The target is the UPF0102 protein A3D03_05255 from the Microgenomates group: MKSKNNLLLGRLGEKEAEKYLSSKNYKIIARNFRTRNGEIDIVAQESNILVFVEVKTRRNNKFGLPEEAITPWKIRALIRAAQYFLLTKNKLSSSYRIDVVSIKLDENDKPEQIKLYKNITL

The starting binder is a nanobody (VHH): EVQLVESGGGLVQPGGSLTLSCAASGSIFKGFYAAWYRQAPGKKRELVAGIFSGGIANYADSVKGRFTISRDNAKNSVYLQMNSLRAEDTAVYYCAVDPGDESDDYHWGQGTLVTVSS

In silico complex, binder last:
């Protein structure tokens, strides 16, 4: 079996997440927003709420389910990156939330399962 | 301020089950991440299981498939269902909460002892 390029897995997952979020009436605002404290995979808007999305993708269960890789320190880093995004847009008082999209790909790199976890820091 | 009270520890035989509970008291518990840690004598405190307020859970490999963490945000409570207990699960179990505010520090309970012995 030919080895897969792990660099492409993350990009594939993010593309699938964008398609999924768009189908759920999210408007995609930005991708891969980088800061000193980390990267925001997707910035979106659902109605009047800014949504900062972490995308987790796996091809198999070798490392557990994709969402099991979410740690509190990673989410705190994402919150800091989100606050920086809001600062650069002069929107520090805006409502926002953190969502997670978990994507499991099959052996042909097609989505087998997609889970959306809304507002994981509520 | 959040105060955490653990309960449900005790003596149990190998293969048995226990349910640990952790209740917030003194204020409304809105913790963004709650977890159970354990510490056996002479060992470092280790994560057993954690759960975000939105329901995503993670587990240490040593307990995966045997333990289940859950939370009831309306009751400000976190639970650990422990099944198929083994002697190596013997430890003091601590409830911990990351409130998600500006503090980096966890809030800790005082611990409940679980002993797995014949």

Numbering is sequential along each chain and follows no antibody scheme. The site spans a target helix (Pro72, Ile75, Arg76), the loop before it (Glu67 to Thr71), the strand residues Val100 and Tyr117, and the tail (Ile120 to Leu122). The nanobody's CDR1 sits against Pro72, CDR2 reaches across the loop, strands and tail, and CDR3 aspartates pair with the target's Arg76 and Arg80. All structures here are computed, and every binding outcome is a prediction from them, not a measurement. Each mutant is made from and compared with the parent sequence, meaning the best design so far.

Changing isoleucine 56 to arginine in CDR2 is predicted to impair binding. The isoleucine rests against the target's Glu67, Val100, Tyr117 and Ile120. The mutant cannot be placed reliably, but a charge probably suits this mostly nonpolar patch poorly, even with a glutamate nearby.

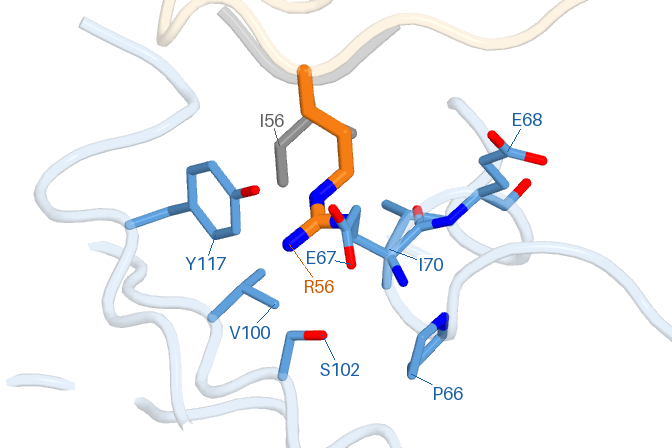
Isoleucine 56 to arginine on the parent's pose near target Glu67, Val100 and Tyr117, with the old side chain gray, the new one orange and target residues blue. In every panel, a dashed line is a polar contact in that particular model; a bond that most other predictions lack is treated as absent in the text.

With isoleucine 56 to lysine, computed binding goes down. The binding geometry is again uncertain. Two positive residues faring alike suggests that nonpolar packing matters more here than a possible salt bridge to the target's Glu67.

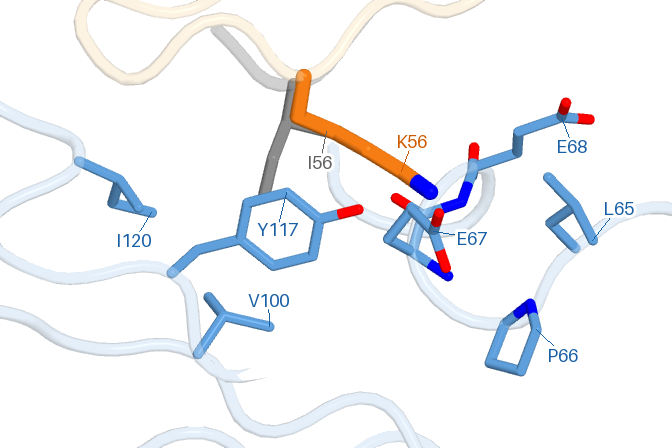
Isoleucine 56 to lysine, overlaid on the parent's pose beside target Glu67, Val100 and Ile120.

One mutant combines phenylalanine 32 to glutamine, glycine 54 to valine, glycine 100 to leucine and tyrosine 106 to arginine. Computed binding is about the same, and the parent sequence stays. The edits remove a CDR1 ring lying against the target's helix and add nonpolar bulk to CDR2 and CDR3. Losses and gains might cancel, but there is no dependable pose to check.

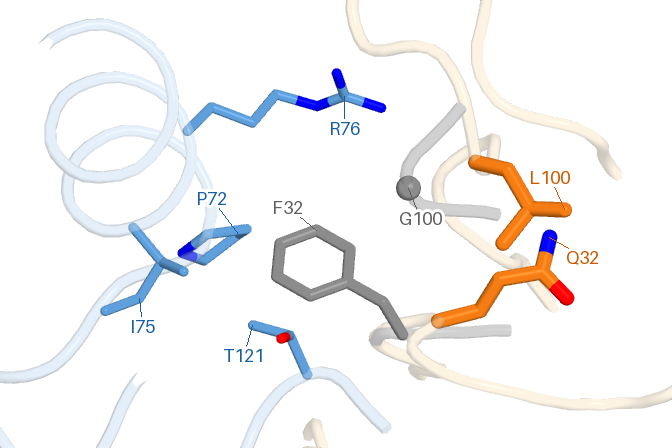
Phenylalanine 32 to glutamine and glycine 100 to leucine on the parent's pose, with target Pro72, Ile75 and Arg76.

Tyrosine 33 to phenylalanine, in CDR1, lowers computed binding. The tyrosine lies against the target's Pro72, and the edit removes only its hydroxyl. That contact doesn't explain the drop, and the mutant's placement is unclear.

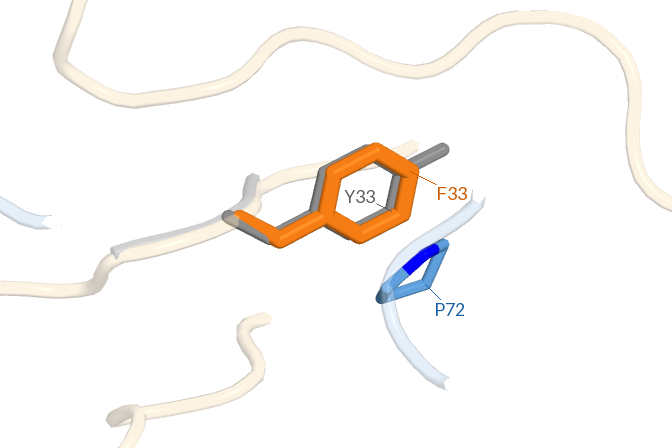
Tyrosine 33 to phenylalanine beside target Pro72.

Tyrosine 33 to tryptophan is predicted to improve binding, and it enters the parent sequence. Both rings contact the target's Pro72. Aromatic faces pair well with proline, so the broader indole plausibly covers it better. Elsewhere, binder Phe32 gains contact with target Ile79, while binder Asp101 loses a backbone hydrogen bond to target Arg76.

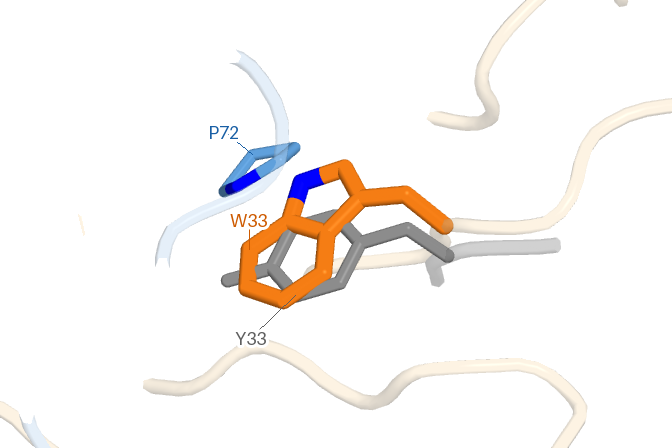
Tyrosine 33 to tryptophan beside target Pro72.

Making phenylalanine 52 to asparagine, glycine 54 to phenylalanine, alanine 57 to asparagine and glutamate 102 to tyrosine together sends computed binding far down. No trustworthy pose emerges. Binder Phe52 covers the target's Ile70, Thr71, Pro72 and Ile75, which a small polar residue could hardly do, and a ring at 54 might crowd the target's tail. No single edit can be blamed.

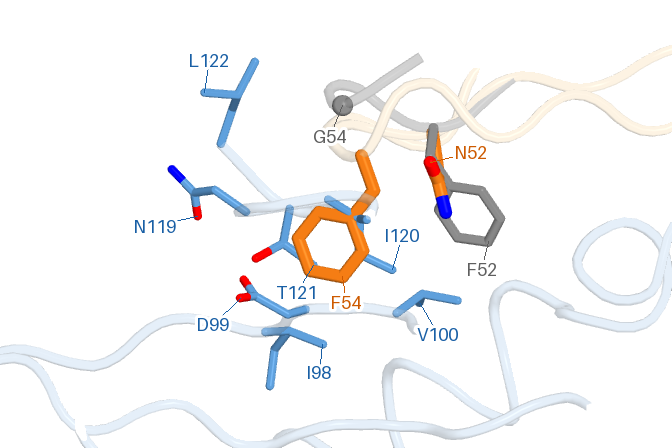
Phenylalanine 52 to asparagine and glycine 54 to phenylalanine on the parent's pose, near target Val100 and Ile120.

For isoleucine 56 to leucine, computed binding goes up, so the edit is kept. Leucine still touches the target's Glu67 and Tyr117 but loses Val100, while binder Phe52 picks up target Ile120. Alongside the arginine and lysine results, this suggests a nonpolar position where side-chain shape affects how CDR2 settles.

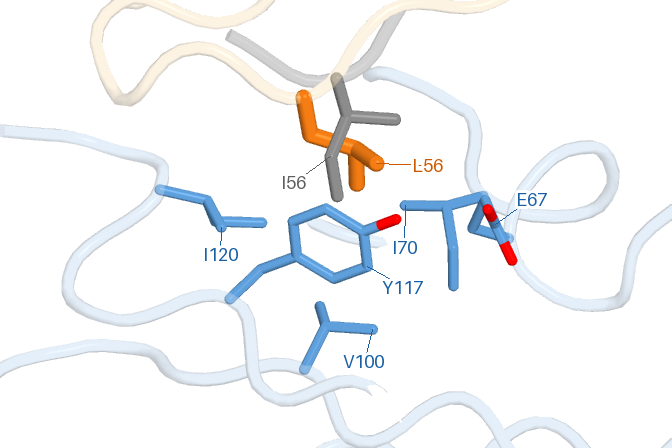
Isoleucine 56 to leucine among target Glu67, Val100, Tyr117 and Ile120.

The combination of phenylalanine 32 to glutamine, glycine 54 to valine, asparagine 58 to valine and glycine 100 to leucine is predicted to impair binding greatly. Binder Gln32 gives up the target's helix and hydrogen bonds to the tail backbone, and binder Val58 loses the hydrogen bond to target Ile70. The binder's Phe52 also loses target Pro72, and its Ser53 a bond to target Ile120. New packing by Val54 on target Ile120 and Leu100 on target Pro72 and Arg76 apparently cannot compensate. Three of these edits were in the earlier neutral mutant, but both the fourth edit and the parent differ.

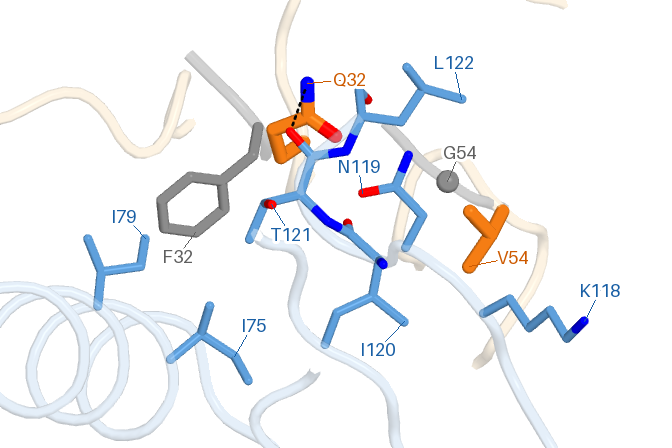
Phenylalanine 32 to glutamine and glycine 54 to valine, with target Ile75, Ile120, Thr121 and Leu122.

Phenylalanine 32 to glutamine, aspartate 98 to glutamate, glutamate 102 to proline and tyrosine 106 to leucine together cut computed binding sharply. In the parent, binder residues 102 and 106 only graze the target, while Asp98 pairs with target Arg76 and Phe32 packs broadly. Losing that ring is a reasonable suspect, though the mutant has no reliable geometry to confirm it.

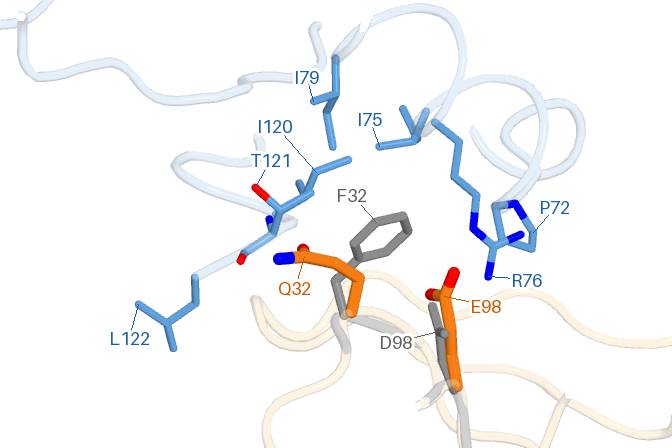
Phenylalanine 32 to glutamine and aspartate 98 to glutamate on the parent's pose, near target Pro72, Ile75 and Arg76.

With serine 53 to arginine, glycine 54 to valine, alanine 57 to glutamate and glycine 100 to leucine, computed binding rises, and all four carry forward. In CDR2, hydrogen bonds to the tail backbone give way to packing: Arg53 meets target Leu122, and Val54 meets target Ile120 and Leu122. In CDR3, Leu100 reaches the target's Arg76, Ile79 and Thr121, where glycine had no lasting contact. Binder residue 57 has no steady partner before or after.

The pose also shifts. Binder Phe32 trades target Arg76 and Ile79 for Ile120, Leu56 leaves target Glu67, and Asp104 gains a salt bridge to target Arg76. Covering more nonpolar surface may explain the gain, but the credit belongs to the set.

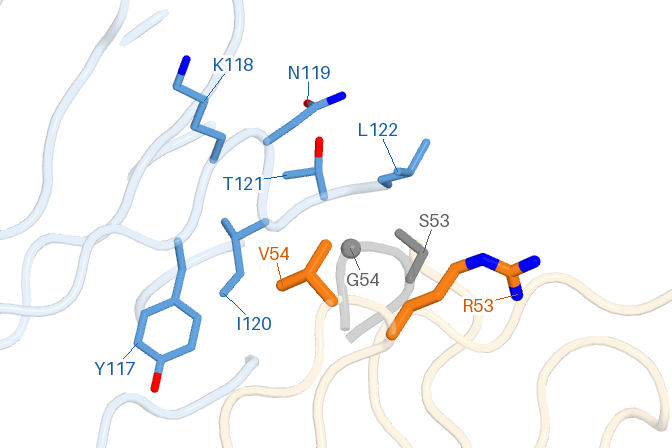
Glycine 54 to valine and serine 53 to arginine beside target Tyr117, Ile120 and Leu122.

Changing leucine 100 to tyrosine is predicted to impair binding. Both side chains touch the target's Arg76, Ile79 and Thr121, so the contacts don't explain the difference. A flat ring may simply fit less well.

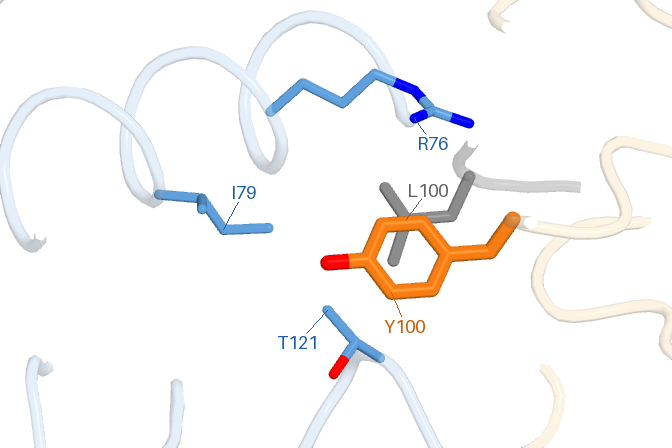
Leucine 100 to tyrosine with target Arg76, Ile79 and Thr121.

Phenylalanine 32 to tyrosine brings computed binding down. The tyrosine gains a hydrogen bond to the backbone of target Pro72, and binder Arg53 gains one to target Leu122, but the ring loses target Ile120. A hydroxyl must shed water to enter an interface, and the new bonds may not repay that cost plus the lost packing.

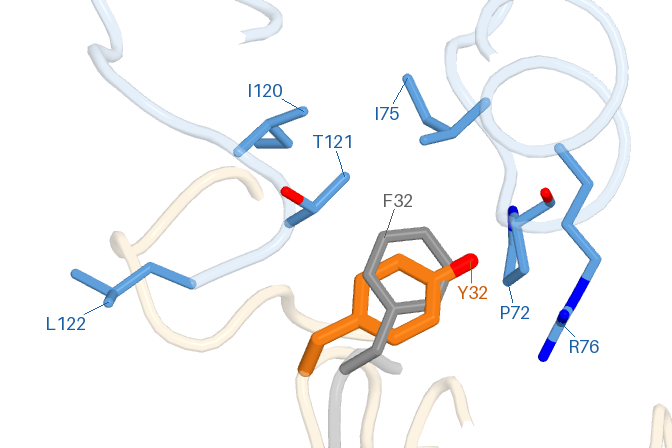
Phenylalanine 32 to tyrosine among target Pro72, Ile75, Ile120 and Thr121.

A mutant carrying valine 54 to phenylalanine, asparagine 58 to tryptophan, aspartate 98 to tryptophan and aspartate 101 to asparagine shows a large fall in computed binding. Its placement is unresolved. It removes the acid at 98 that pairs with target Arg76 and puts big rings where smaller residues already meet the target, so lost charge and crowding could both contribute.

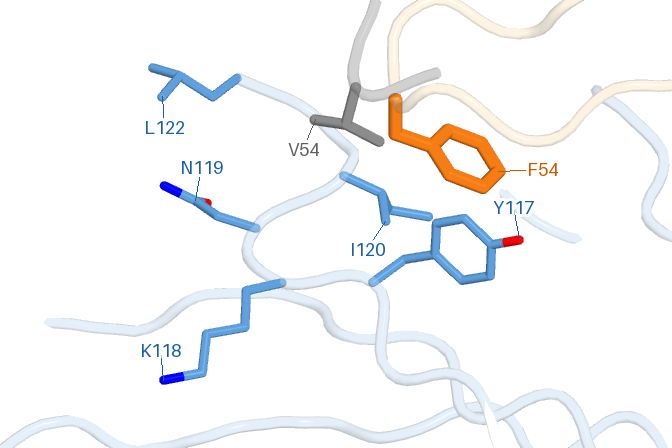
Valine 54 to phenylalanine beside target Tyr117, Ile120 and Leu122.

Leucine 100 to glutamine is predicted to impair binding severely. Glutamine hydrogen bonds to the backbone of target Thr121 but gives up leucine's packing. Binder Phe32 and Val54 also lose target Ile120 and Leu122 respectively, although Arg53 gains a bond to the tail. Since tyrosine keeps the packing and costs less, nonpolar contact appears to be this position's main job.

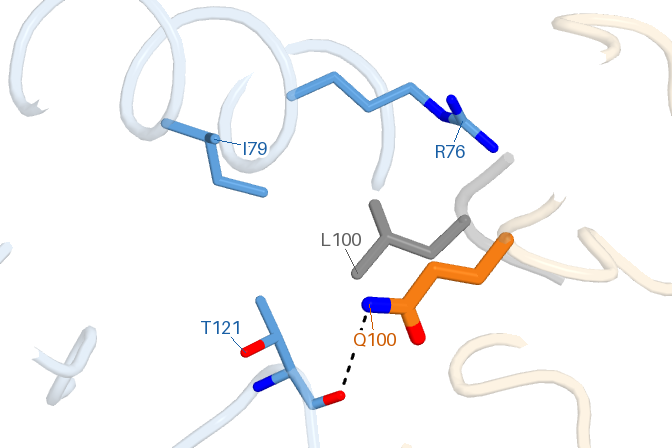
Leucine 100 to glutamine with target Arg76, Ile79 and Thr121.

When glycine 31 to isoleucine, phenylalanine 32 to alanine, asparagine 58 to threonine and aspartate 98 to glutamate come together, computed binding drops steeply. Alanine is probably too short to span the target's Pro72, Ile75, Ile120 and Thr121 as the ring does. With several edits and no credible pose, that explanation remains tentative.

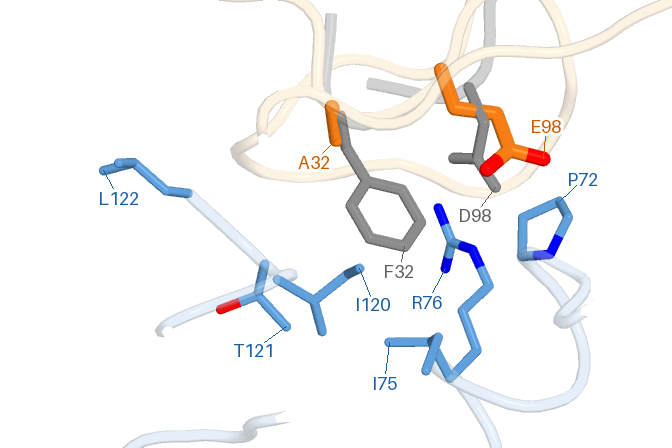
Phenylalanine 32 to alanine and aspartate 98 to glutamate on the parent's pose, near target Pro72, Ile75 and Arg76.

Asparagine 58 to threonine, aspartate 98 to glutamate, proline 99 to aspartate and aspartate 104 to proline are jointly predicted to improve binding, giving a new parent sequence. Binder Thr58 preserves the contact with target Ala69 and the hydrogen bond to the Ile70 backbone. CDR3 regroups around target Arg76: Glu98 keeps the salt bridge, Asp99 adds a backbone hydrogen bond, and Pro104 replaces a salt bridge with packing. Target Pro72 gains contact with binder Glu98 and loses it with Phe52.

A better fit around the arginine may be the reason, though no edit is isolated. The edits at 58 and 98 also occur in the previous mutant, which points to 31 or 32 as the source of its drop.

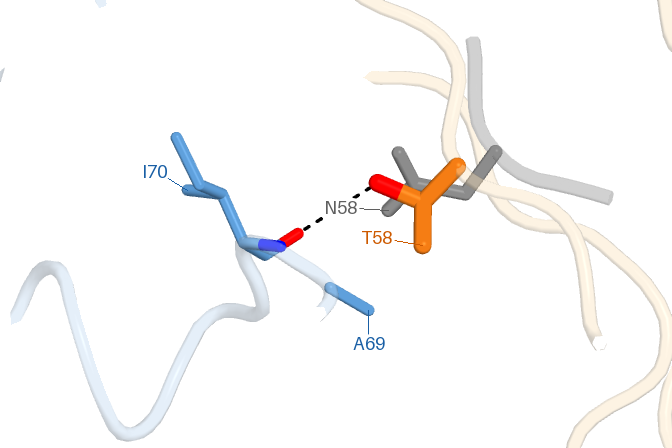
Asparagine 58 to threonine beside target Ala69 and Ile70.

With phenylalanine 32 to aspartate, computed binding goes down. The aspartate only brushes the target's Thr121 and Leu122, losing the ring's contacts with Pro72, Ile75 and Ile120, and binder Leu100 moves from target Arg76 to Pro72. A short, charged side chain seems a poor match for this nonpolar surface.

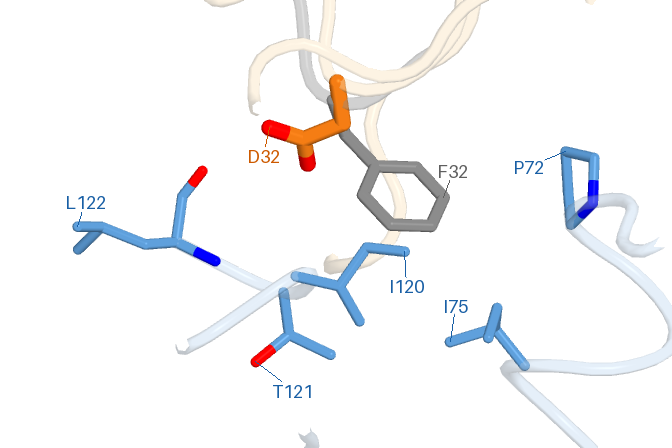
Phenylalanine 32 to aspartate among target Pro72, Ile75, Ile120 and Thr121.

The best design overall carries Trp33, Arg53, Val54, Leu56, Glu57, Thr58, Glu98, Asp99, Leu100 and Pro104: EVQLVESGGGLVQPGGSLTLSCAASGSIFKGFWAAWYRQAPGKKRELVAGIFRVGLETYADSVKGRFTISRDNAKNSVYLQMNSLRAEDTAVYYCAVEDLDESPDYHWGQGTLVTVSS

Its computed binding is far better than the starting nanobody's, with moderate confidence in the predicted interface.

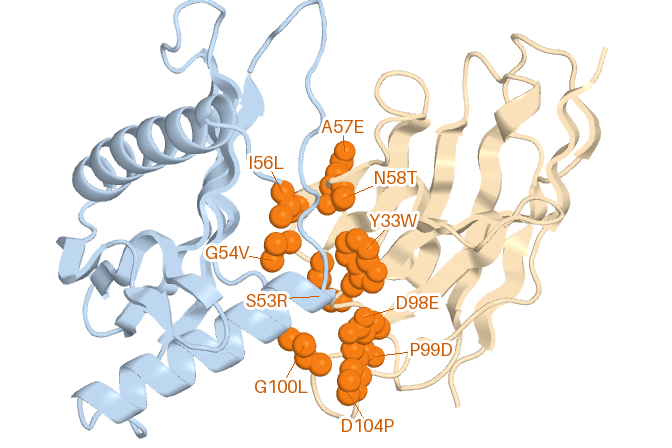
The whole final complex, with the target pale blue, the binder pale orange and side chains that differ from the start as orange spheres.

The predictions favor a binder that covers the nonpolar surface across the target's helix, strands and tail. On the binder, that means phenylalanine at 32, tryptophan at 33 against target Pro72, and leucines at 56 and 100, all supported by single edits. Grouped edits give less direct support for keeping Phe52, placing Arg53 and Val54 against the tail, and having a small hydrogen-bonding residue at 58 for the backbone of target Ile70. The same goes for an acid at 98 that, with Asp99 and Pro104, engages target Arg76.

The predictions disfavor positive charge at 56, phenylalanine at 33, tyrosine or glutamine at 100, and smaller or more polar residues at 32. A ring at 54 is also suspect, though it appears only alongside other edits. At 32 and 100 in particular, they favor keeping nonpolar packing over trading it for a new hydrogen bond.